# Designing a minibinder for tRNA pseudouridine synthase B

The target was tRNA pseudouridine synthase B from Eubacteriales.

Target sequence: MNGVFNILKPPAMTSSDVVSHLRRILAEKRIGHTGTLDPGAAGVLPVCVGRATKIADYIMRGDKEYIAEITFGAATDTLDSYGTLTQECSCKVDKEALARVVPQFIGKLSQTPPMYSAVKHNGKKLYELARRGITVEKPPREVSVYEIEILEGECNRFLLRIACSKGTYIRTLCADIGVALSCCAYTSFLLRTKTCGYEVQNSYTLAEIEELAEGGEAERAMLPMEDALGFMQQICCPGHLFRFLTTGRPIDLTKTDIRIEPDTEYAVYCRNELIGIGKKAGNTLKIVSTLKLLGDTSSGTVNAK

Starting binder sequence: MRREREELEKMERQLRGVLDRFERHVRRSKSGDLEEYLEILEYVAERFIEWYEAQERKAWRRRRRR

Structure prediction before any mutation:
């Protein structure tokens, strides 16, 4: 099976736990997720199966949306409600004070990855080091926050909708908003509602996938790989190139009307099928990630010539 | 396990608290724009309750299969 499951990750499971669970219930080894969610967070976690694991990195790069609660008056070591209290302050933040600060956090931002994260240092993840009491400060990373909307708030707690780029740490964003208001803050609730166009209202729980799998119907919940590549420019190759494309042969662009830019990746279609991801290599189009193989036939029959 | 169950219960309480506060806000404001976010939160809460109940059914069945 080749495709993407839009999984609703429950709290108390890691993203890796979700993948391990799916490997068991689907009896499938080629499974990977597309972007770590914190164990305490919930929300959309697209999971790639089979050949779709080749596009996991593209999904991981996609834009995100969250609903988060920011709570002022305390800080924790994890920057969320699951950590240990490190600071308290007697601040009163109303909606108007928050609204005045929010625009400072829209646009390109510099963030230092939190210590309780999957970011690596010398081959080890930061959260593994943090659990051992070891602290490492990583250099800041640039992220983009497109929108922050204050949905509601009372008593130093505010619900935010946040649209942002890959690599944005909502926990860090909330803590930094606290600093800007001369207060401490942490993320008291976090839900990823969208990633790379996958939406939470269209997701499946693990229990639902398990039920479908027991009935031999798991593929009913599986989405095509094309859905994940909608951000990518497309090229449609003439049908006679199908065997060249599906066998990995470079296409001589000087003999075609195909125009592509250097250093740009394209979703390559032929005969209304997604063949793979292609790039310009000199005067050729080369498939760099093959998503469709020649000769898939029913019941495992031999290849067509 | 007991730790996983405690984390789920904490998340359920947090989500329920957020839903209750936000529902009151949406009803007072009468804003149609906010209703979509309330529906998303309600949807997610329902799915977590279903997931939690499924985990408890699995644990109960394991205890009976001795």
């Amino acid at each position: 099976m080749n495709g993407v499951f839009n999984i609703l990750k429950p709290p108390a499971m890691t993203s890796s736990d979700v993948v391990s669970h799916l490997r068991r219930i689907l009896a499938e080894k080629r499974i990977g997720h597309t972007g770590t969610l914190d164990p305490g967070a919930a929300g959309v976690l697209p999971v790639c199966v089979g050949r779709a694991t080749k596009i996991a990195d593209y999904i991981m790069r996609g834009d995100k949306e969250y609903i988060a609660e920011i709570t002022f008056g305390a800080a924790t070591d994890t920057l969320d409600s699951y950590g240990t209290l490190t600071q308290e302050c007697s601040c009163k933040v109303d909606k108007e004070a928050l609204a005045r600060v929010v625009p400072q956090f829209i646009g390109k931002l510099s963030q230092t990855p939190p210590m309780y994260s999957a970011v690596k240092h010398n081959g080890k993840k930061l959260y593994e080091l943090a659990r051992r009491g070891i602290t490492v400060e990583k250099p800041p990373r640039e992220v983009s926050v497109y929108e922050i909307e204050i949905l509601e708030g009372e008593c130093n707690r505010f619900l935010l909708r946040i649209a942002c780029s890959k690599g944005t740490y909502i926990r860090t964003l909330c803590a930094d908003i606290g600093v800007a208001l001369s207060c401490c803050a942490y993320t008291s609730f976090l839900l990823r509602t969208k990633t790379c166009g996958y939406e939470v209202q269209n997701s499946y729980t693990l229990a639902e996938i398990e039920e479908l799998a027991e009935g031999g119907e798991a593929e009913r919940a599986m989405l095509p790989m094309e859905d994940a590549l909608g951000f990518m420019q497309q090229i449609c190759c003439p049908g006679h190139l199908f065997r060249f494309l599906t066998t990995g042969r470079p296409i001589d662009l000087t003999k075609t009307d195909i125009r592509i830019e250097p250093d740009t990746e394209y979703a390559v279609y032929c005969r209304n099928e997604l063949i793979g991801i292609g790039k310009k290599a000199g005067n050729t189009l080369k498939i760099v990630s093959t998503l469709k193989l020649l000769g898939d036939t029913s019941s495992g029959t031999v290849n067509a010539k | 396990m007991r730790r996983e169950r405690e984390e789920l219960e904490k998340m359920e309480r947090q989500l329920r608290g957020v839903l209750d506060r936000f529902e009151r806000h949406v009803r007072r404001s009468k804003s149609g724009d906010l209703e979509e976010y309330l529906e998303i939160l309600e949807y997610v809460a329902e799915r977590f309750i279903e997931w939690y109940e499924a985990q408890e059914r699995k644990a109960w069945r394991r205890r009976r299969r001795r």

All structures and binding effects described here were computed, and none was tested by experiment.

## 1. Met11 to Asp, Val44 to Glu

Mutating binder Met11 to Asp in helix 1 and Val44 to Glu in helix 2 was predicted to weaken binding. Both mutations put a negative charge where a hydrophobic side chain had been, which is costly if the position must be buried. Neither this design nor the start could be placed reliably on the target, so that explanation was tentative. The start remained the current lead.

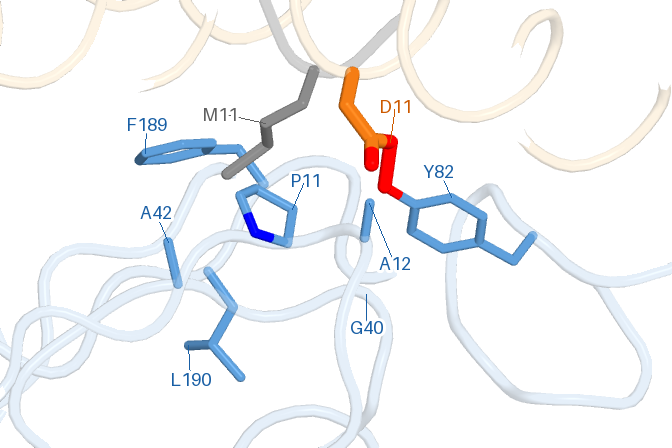
Binder Met11 to Asp near target Pro11, Ala42 and Phe189, with the old side chain gray, the new one orange and target residues blue. Only one of the repeated predictions is pictured each time, with dashes for its possible hydrogen bonds; the text goes by what most predictions agree on, which may be fewer bonds.

## 2. Ile40 to Arg, Trp51 to Phe

The calculation disfavored Ile40 to Arg with Trp51 to Phe, both in binder helix 2. One mutation added a positive charge and the other shrank an aromatic side chain. The binding mode stayed uncertain, leaving no contacts to explain the result, and neither mutation was kept.

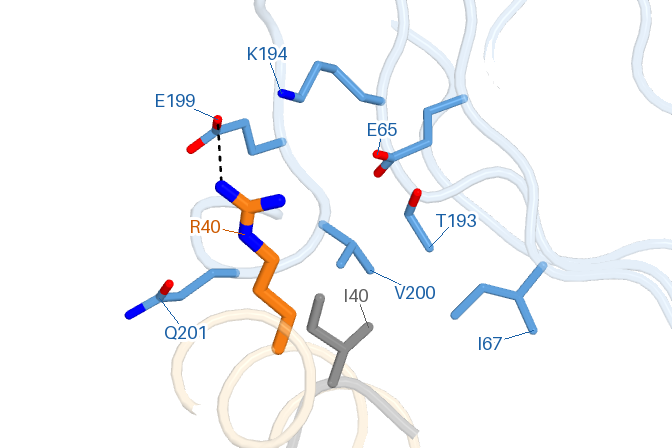
Binder Ile40 to Arg near target Thr193, Val200 and Gln201.

## 3. Glu7 to Leu, Ile40 to Met

Predicted affinity was lower with Glu7 to Leu in binder helix 1 and Ile40 to Met in helix 2. Replacing an acid with a hydrocarbon and a branched side chain with a flexible one did not settle the binder into a dependable position. The cause of the loss was unclear, and the design was dropped.

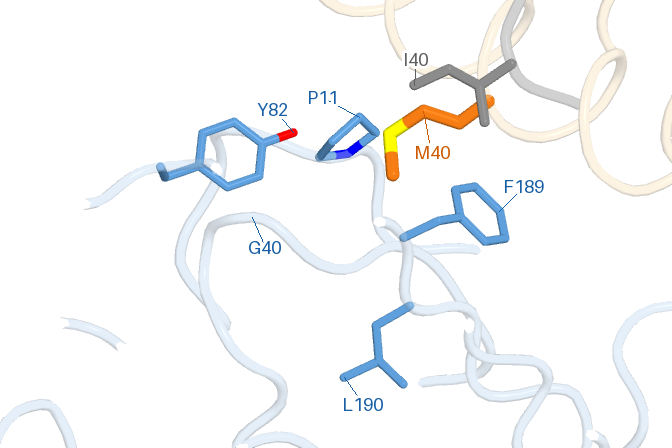
Binder Ile40 to Met, with the old binder laid onto the new pose and target Pro11, Tyr82 and Phe189 drawn.

## 4. Arg21 to Tyr, Phe22 to Gln

Two adjacent mutations in binder helix 1, Arg21 to Tyr and Phe22 to Gln, were predicted to impair binding. They removed a positive charge and exchanged a nonpolar ring for an amide. Without a trustworthy model of either complex, no particular interaction could be blamed. The start was still the current lead.

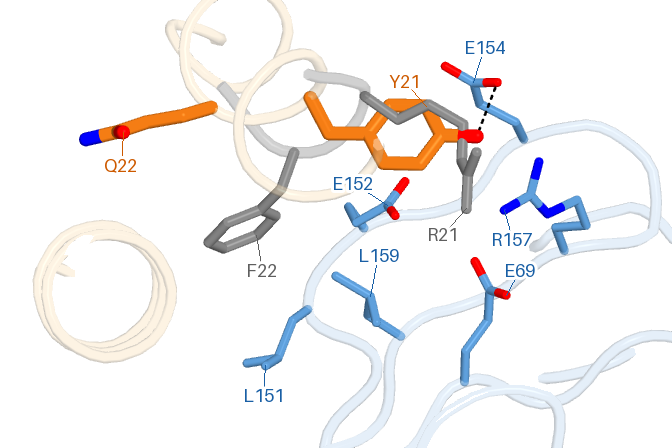
Binder Arg21 to Tyr and Phe22 to Gln near target Glu69, Glu152 and Leu159.

## 5. Leu8 to Phe, Val18 to Ile

With Leu8 to Phe and Val18 to Ile in helix 1, the binder was predicted to bind better. It now took up a well-defined position, with Phe8 against target Pro11 and Ile18 among target Glu69, Leu159 and Phe189.

Aromatic rings stack well on proline, and isoleucine extends valine by one carbon, so both mutations plausibly filled out the hydrophobic face of the helix. Their contributions could not be separated. This design became the current lead.

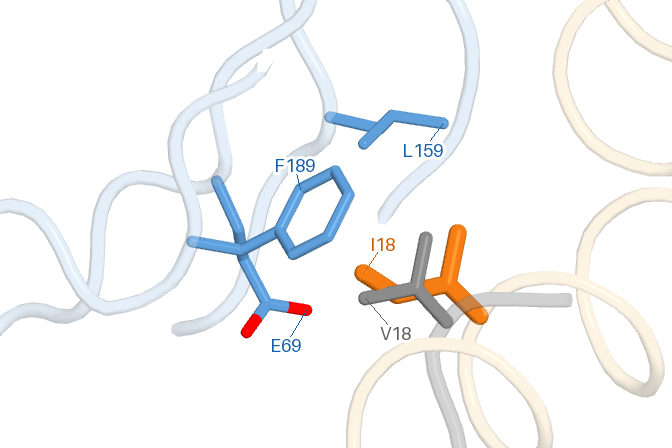
Binder Val18 to Ile with target Glu69, Leu159 and Phe189.

## 6. Lys10 to Leu, Leu41 to Tyr

Predicted affinity was far lower after Lys10 to Leu in binder helix 1 and Leu41 to Tyr in helix 2. In the current lead, Lys10 hydrogen-bonded to the backbone of target Ser81 and lay against target Tyr82, while Leu41 touched target Ile67 and Phe189.

The new design had no reliable placement and was discarded. A leucine side chain cannot donate that hydrogen bond, and tyrosine may have been too bulky or polar for the patch facing position 41.

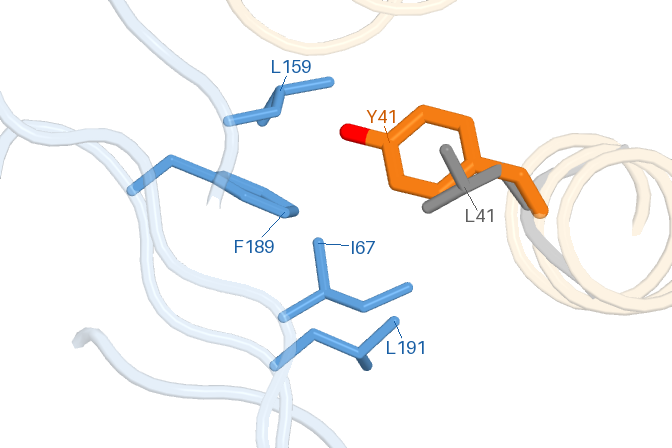
Binder Leu41 to Tyr with target Ile67, Leu159, Phe189 and Leu191.

## 7. Phe22 to Val, Leu34 to Ala

Phe22 to Val in binder helix 1, combined with Leu34 to Ala in helix 2, was disfavored by the calculation. Phe22 had reached target Leu151, Glu152 and Leu159, whereas Val22 reached only Glu152. Leu34 had also touched target Leu151, but Ala34 made no lasting contact.

Binder Arg21 gained packing against target Glu152, and binder Arg24 formed a salt bridge with target Glu154. These gains apparently did not offset the lost hydrophobic contacts, and the current lead stood.

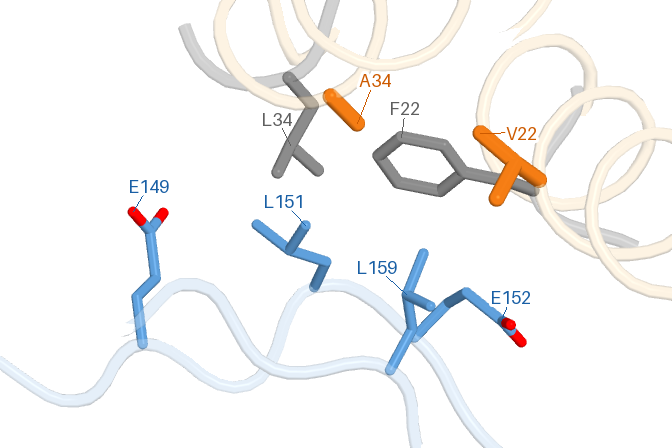
Binder Phe22 to Val and Leu34 to Ala with target Leu151, Glu152 and Leu159.

## 8. Glu4 to Gln, Ile18 to Gln, Leu34 to Asn

A binder carrying Glu4 to Gln, Ile18 to Gln and Leu34 to Asn was predicted to bind much worse. Glu4, early in helix 1, had touched target Ala12. Ile18 had met target Glu69, Leu159 and Phe189, and Leu34 had covered target Leu151.

The binding mode became uncertain, and the design was set aside. Amides are costly to bury without hydrogen-bond partners, which made positions 18 and 34 the likelier sources of the loss.

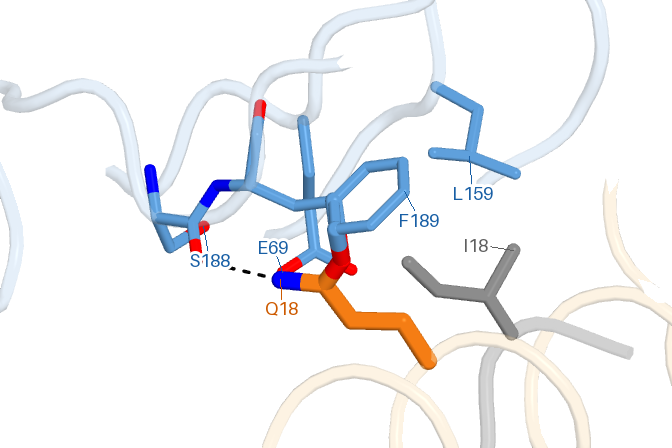
Binder Ile18 to Gln with target Glu69, Leu159 and Phe189.

## 9. Phe8 to Ile, Val44 to Thr

The binder mutations Phe8 to Ile and Val44 to Thr were predicted to weaken binding. Phe8 had rested on target Pro11, and Val44 on target Leu191 and Val200, but the new complex could not be modeled with confidence. Threonine has nearly the shape of valine, so its hydroxyl may have been unwelcome on that nonpolar patch. Losing the ring at position 8 could also have mattered. Neither mutation was retained.

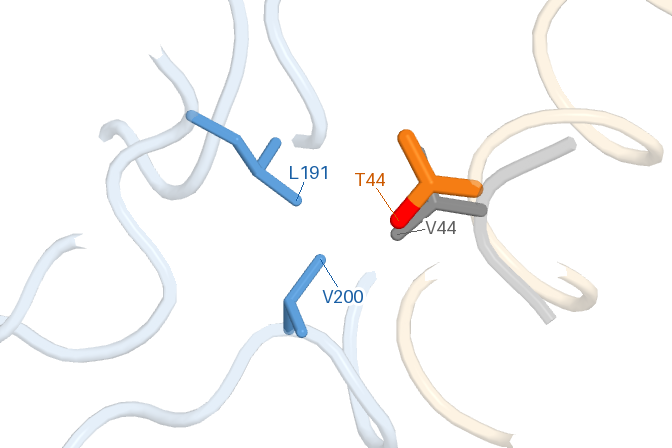
Binder Val44 to Thr with target Leu191 and Val200.

## 10. Glu4 to Asp, Leu15 to Ile, Tyr43 to Lys

Predicted affinity was lower with Glu4 to Asp and Leu15 to Ile in binder helix 1 and Tyr43 to Lys in helix 2. Glu4 had contacted target Ala12, and Leu15 target Phe189. Tyr43 had lain along target Val200 and Gln201, hydrogen-bonding to the target backbone at Gln201 and Ser203.

The design lacked a clear binding mode and was dropped. Lysine probably could not reproduce tyrosine's combination of packing and hydrogen bonding, although the two conservative mutations may have contributed.

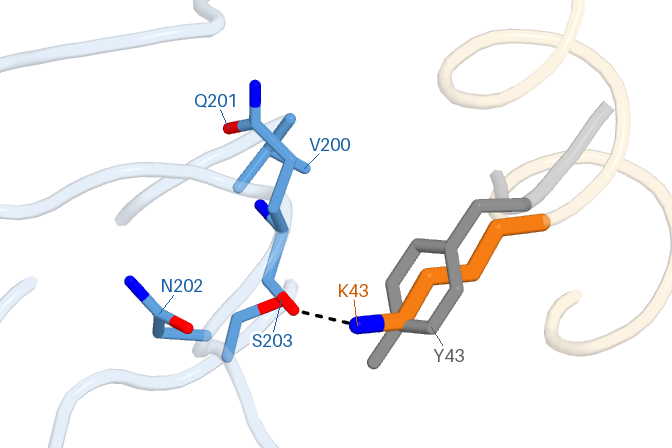
Binder Tyr43 to Lys with target Val200, Gln201 and Ser203.

## 11. Arg21 to Glu, Leu34 to Tyr, Phe48 to Met

The calculation strongly disfavored a binder with Arg21 to Glu, Leu34 to Tyr and Phe48 to Met. Arg21 had formed salt bridges with target Glu69 and Glu152, despite lying near target Arg157. In helix 2, Leu34 had touched target Leu151, and Phe48 had nestled among target Leu8, Pro10, Pro11 and Ala42.

Reversing a charge beside two acids was a plausible cause, but the new placement was too doubtful to confirm it. The current lead was unchanged.

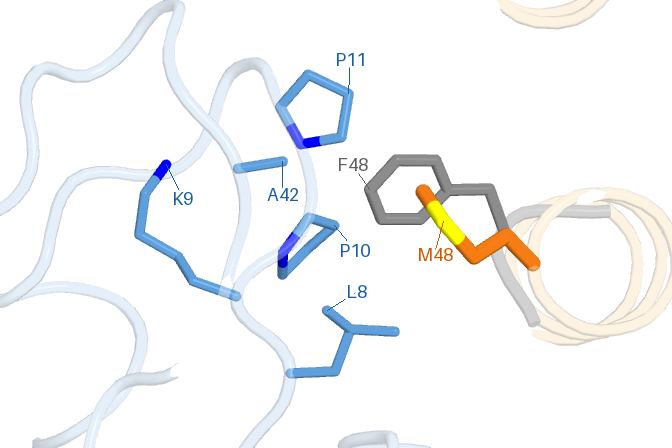
Binder Phe48 to Met, laid onto the earlier design's pose, with target Leu8, Pro10, Pro11 and Ala42.

## 12. Gln14 to Ile, Ile18 to Trp, Lys58 to Arg

Together, the binder mutations Gln14 to Ile, Ile18 to Trp and Lys58 to Arg were predicted to impair binding severely. Gln14 in helix 1 had hydrogen-bonded to the backbone of target Ser188, and Lys58 in helix 2 had paired with target Glu210.

No dependable complex emerged, and the design was rejected. Arginine preserved the charge, so suspicion fell mainly on the loss of the Gln14 amide and on tryptophan crowding the space beside target Glu69, Leu159 and Phe189.

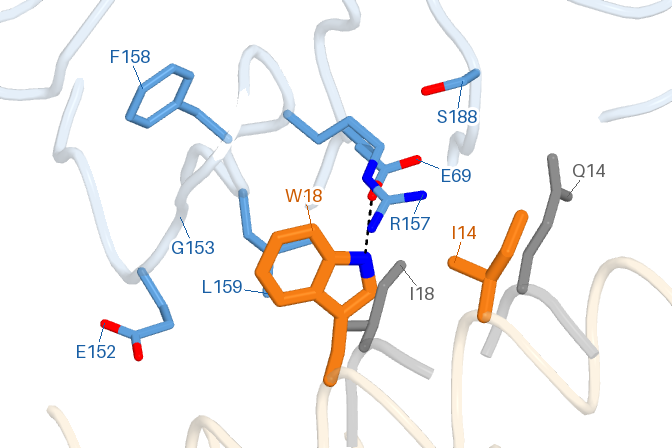
Binder Ile18 to Trp and Gln14 to Ile with target Glu69, Leu159 and Ser188.

## 13. Met11 to Phe, Phe22 to Leu

Predicted affinity was far higher with Met11 to Phe and Phe22 to Leu in binder helix 1. Phe11 kept methionine's contacts with target Pro11 and Phe189 and also reached target Ala42. Leu22 held on to target Glu152 and Leu159 but gave up Leu151.

Elsewhere, binder Arg21 gained packing with target Glu152, binder Phe48 reached target Lys9, and binder Arg47 hydrogen-bonded to the backbone of target Ser203. Binder His25 lost its hydrogen bond to the target Leu151 backbone, while binder Tyr37 and Val44 lost contact with target Ile67 and Val200, respectively.

A rigid ring may have filled the hydrophobic site at position 11 more fully, though neither mutation was tried alone. Both passed into the current lead.

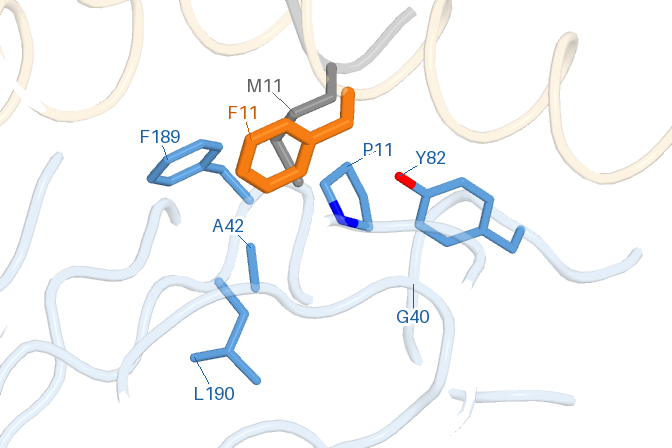
Binder Met11 to Phe with target Pro11, Ala42 and Phe189.

## 14. His25 to Arg, Trp51 to Met

His25 to Arg in binder helix 1 and Trp51 to Met in helix 2 left predicted affinity about the same. His25 had touched target Glu152, whereas Arg25 sat near the like charge of target Lys95. Met51 kept tryptophan's contacts with target Pro10 and Ala207 and exchanged target Met13 for Thr205.

Binder Lys58 gained a salt bridge with target Glu214, while binder Arg47 lost its bond to the target Ser203 backbone. Gains and losses seemed to cancel, and the mutations were not adopted.

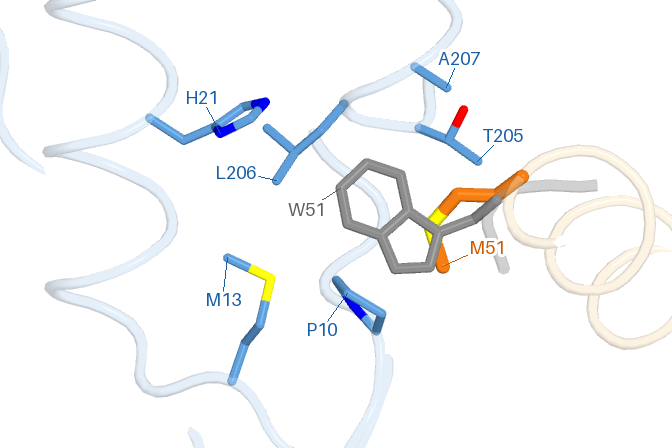
Binder Trp51 to Met with target Pro10, Met13, Thr205 and Ala207.

## 15. Phe11 to Trp, Leu15 to Tyr, Ile40 to Met

The binder was predicted to bind worse with Phe11 to Trp, Leu15 to Tyr and Ile40 to Met. Trp11 still met target Pro11, Ala42 and Phe189, and Tyr15 still met Phe189. Met40 added target Thr193 and Val200 to the existing Gln201 contact, and binder Val44 regained target Val200.

Binder Leu41, however, lost target Phe189, perhaps because the larger rings crowded that region. Touching more residues did not ensure a better prediction, and the current lead was retained.

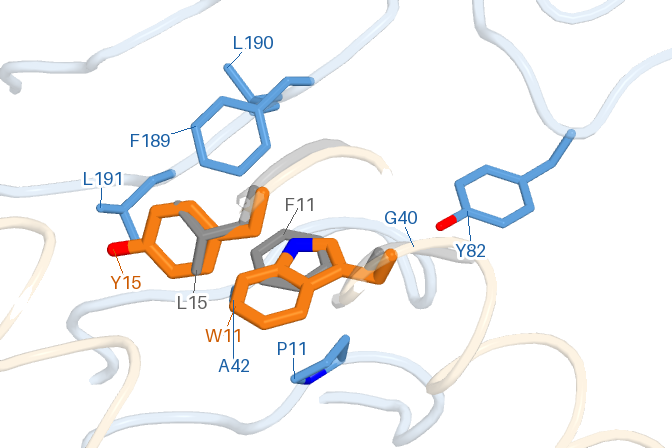
Binder Phe11 to Trp and Leu15 to Tyr with target Pro11, Ala42 and Phe189.

## 16. Arg47 to Lys, Phe48 to Leu, Trp51 to Gln

Arg47 to Lys, Phe48 to Leu and Trp51 to Gln, all in binder helix 2, were predicted to strengthen binding. Lys47 preserved the contacts with target Leu8 and Thr205 and the salt bridge to Glu208, against which it now also packed, but lost the bond to the target Ser203 backbone. Leu48 kept target Leu8, Pro10 and Pro11 while releasing Lys9 and Ala42.

Trp51 had leaned on target Pro10, Met13 and Ala207. Gln51 instead touched target Thr205 and hydrogen-bonded to the target backbone at Leu206 and Ala207. Binder Val44 also regained target Val200, and binder Lys58 formed a salt bridge with target Glu214. The new polar interactions may have outweighed the lost aromatic packing. All three mutations joined the current lead.

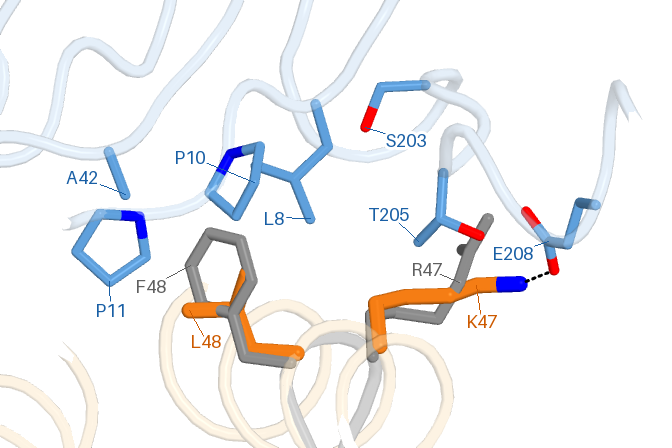
Binder Phe48 to Leu and Arg47 to Lys with target Leu8, Pro10, Pro11 and Glu208.

## 17. Glu23 to Gly, Asp33 to Ser

Predicted binding was essentially unchanged by Glu23 to Gly in binder helix 1 and Asp33 to Ser in helix 2. Position 23 made no persistent target contact in either form. Ser33 removed a negative charge near target Glu149 and formed nothing new. That repulsion may have been minor, or its relief offset by glycine's low helix propensity. Neither mutation was kept.

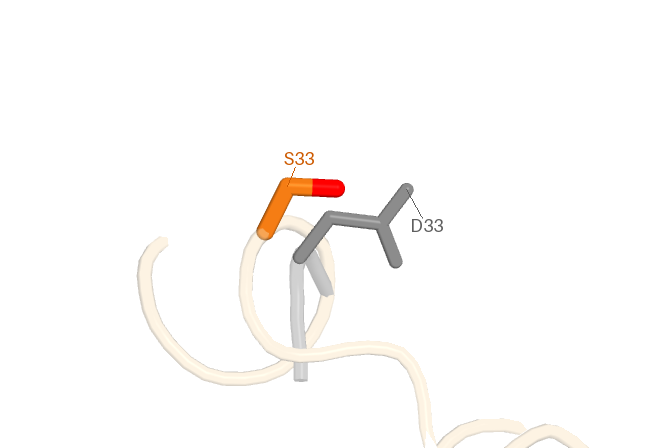
Binder Asp33 to Ser, with no target residue close enough to be drawn.

## What the predictions favored

Design 16 was the best overall and was predicted to bind far better than the start. It carried Phe8, Phe11, Ile18, Leu22, Lys47, Leu48 and Gln51 as its mutations.

Final binder sequence: MRREREEFEKFERQLRGILDRLERHVRRSKSGDLEEYLEILEYVAEKLIEQYEAQERKAWRRRRRR

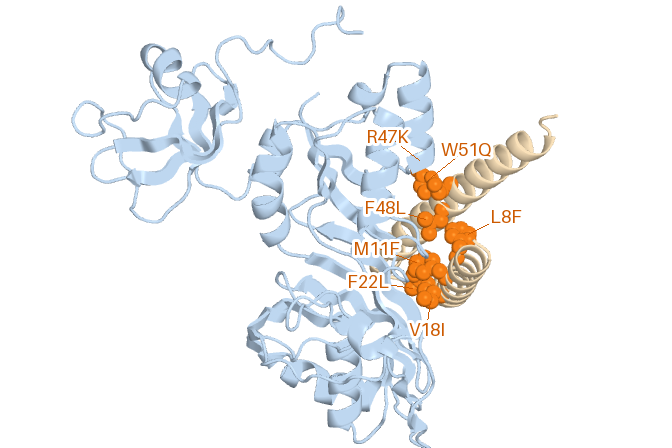
The final complex, with the target pale blue, the binder pale orange and side chains that differ from the start as orange spheres.

The predictions favored a closely fitted hydrophobic face spanning both helices. Binder Phe11, Leu15, Ile18 and Leu41 surrounded target Phe189, while binder Phe8, Phe11 and Leu48 gathered around target Pro11. Binder Leu22, Leu34 and Val44 extended this face to target Leu159, Leu151 and Leu191, respectively. The preferred pattern was phenylalanine at positions 8 and 11, with medium-sized aliphatic side chains at the others.

Around that core, the favored designs had polar groups with specific partners. Binder Lys10, Gln14, Tyr43 and Gln51 hydrogen-bonded to the target backbone. Positive side chains met the target's acids: binder Arg21 with Glu69 and Glu152, binder Lys47 with Glu208, and binder Lys58 with Glu210 and Glu214.

Because mutations always came in groups, advice on single positions remained an inference. The calculations disfavored designs that put polar or charged groups at binder positions 11, 18 or 44, trimmed 22 and 34 to valine and alanine, or introduced tryptophan at 11 or 18 or tyrosine at 15 or 41. They also disfavored designs that replaced the hydrogen-bonding residues at 10, 14 or 43 or removed the positive charge at 21.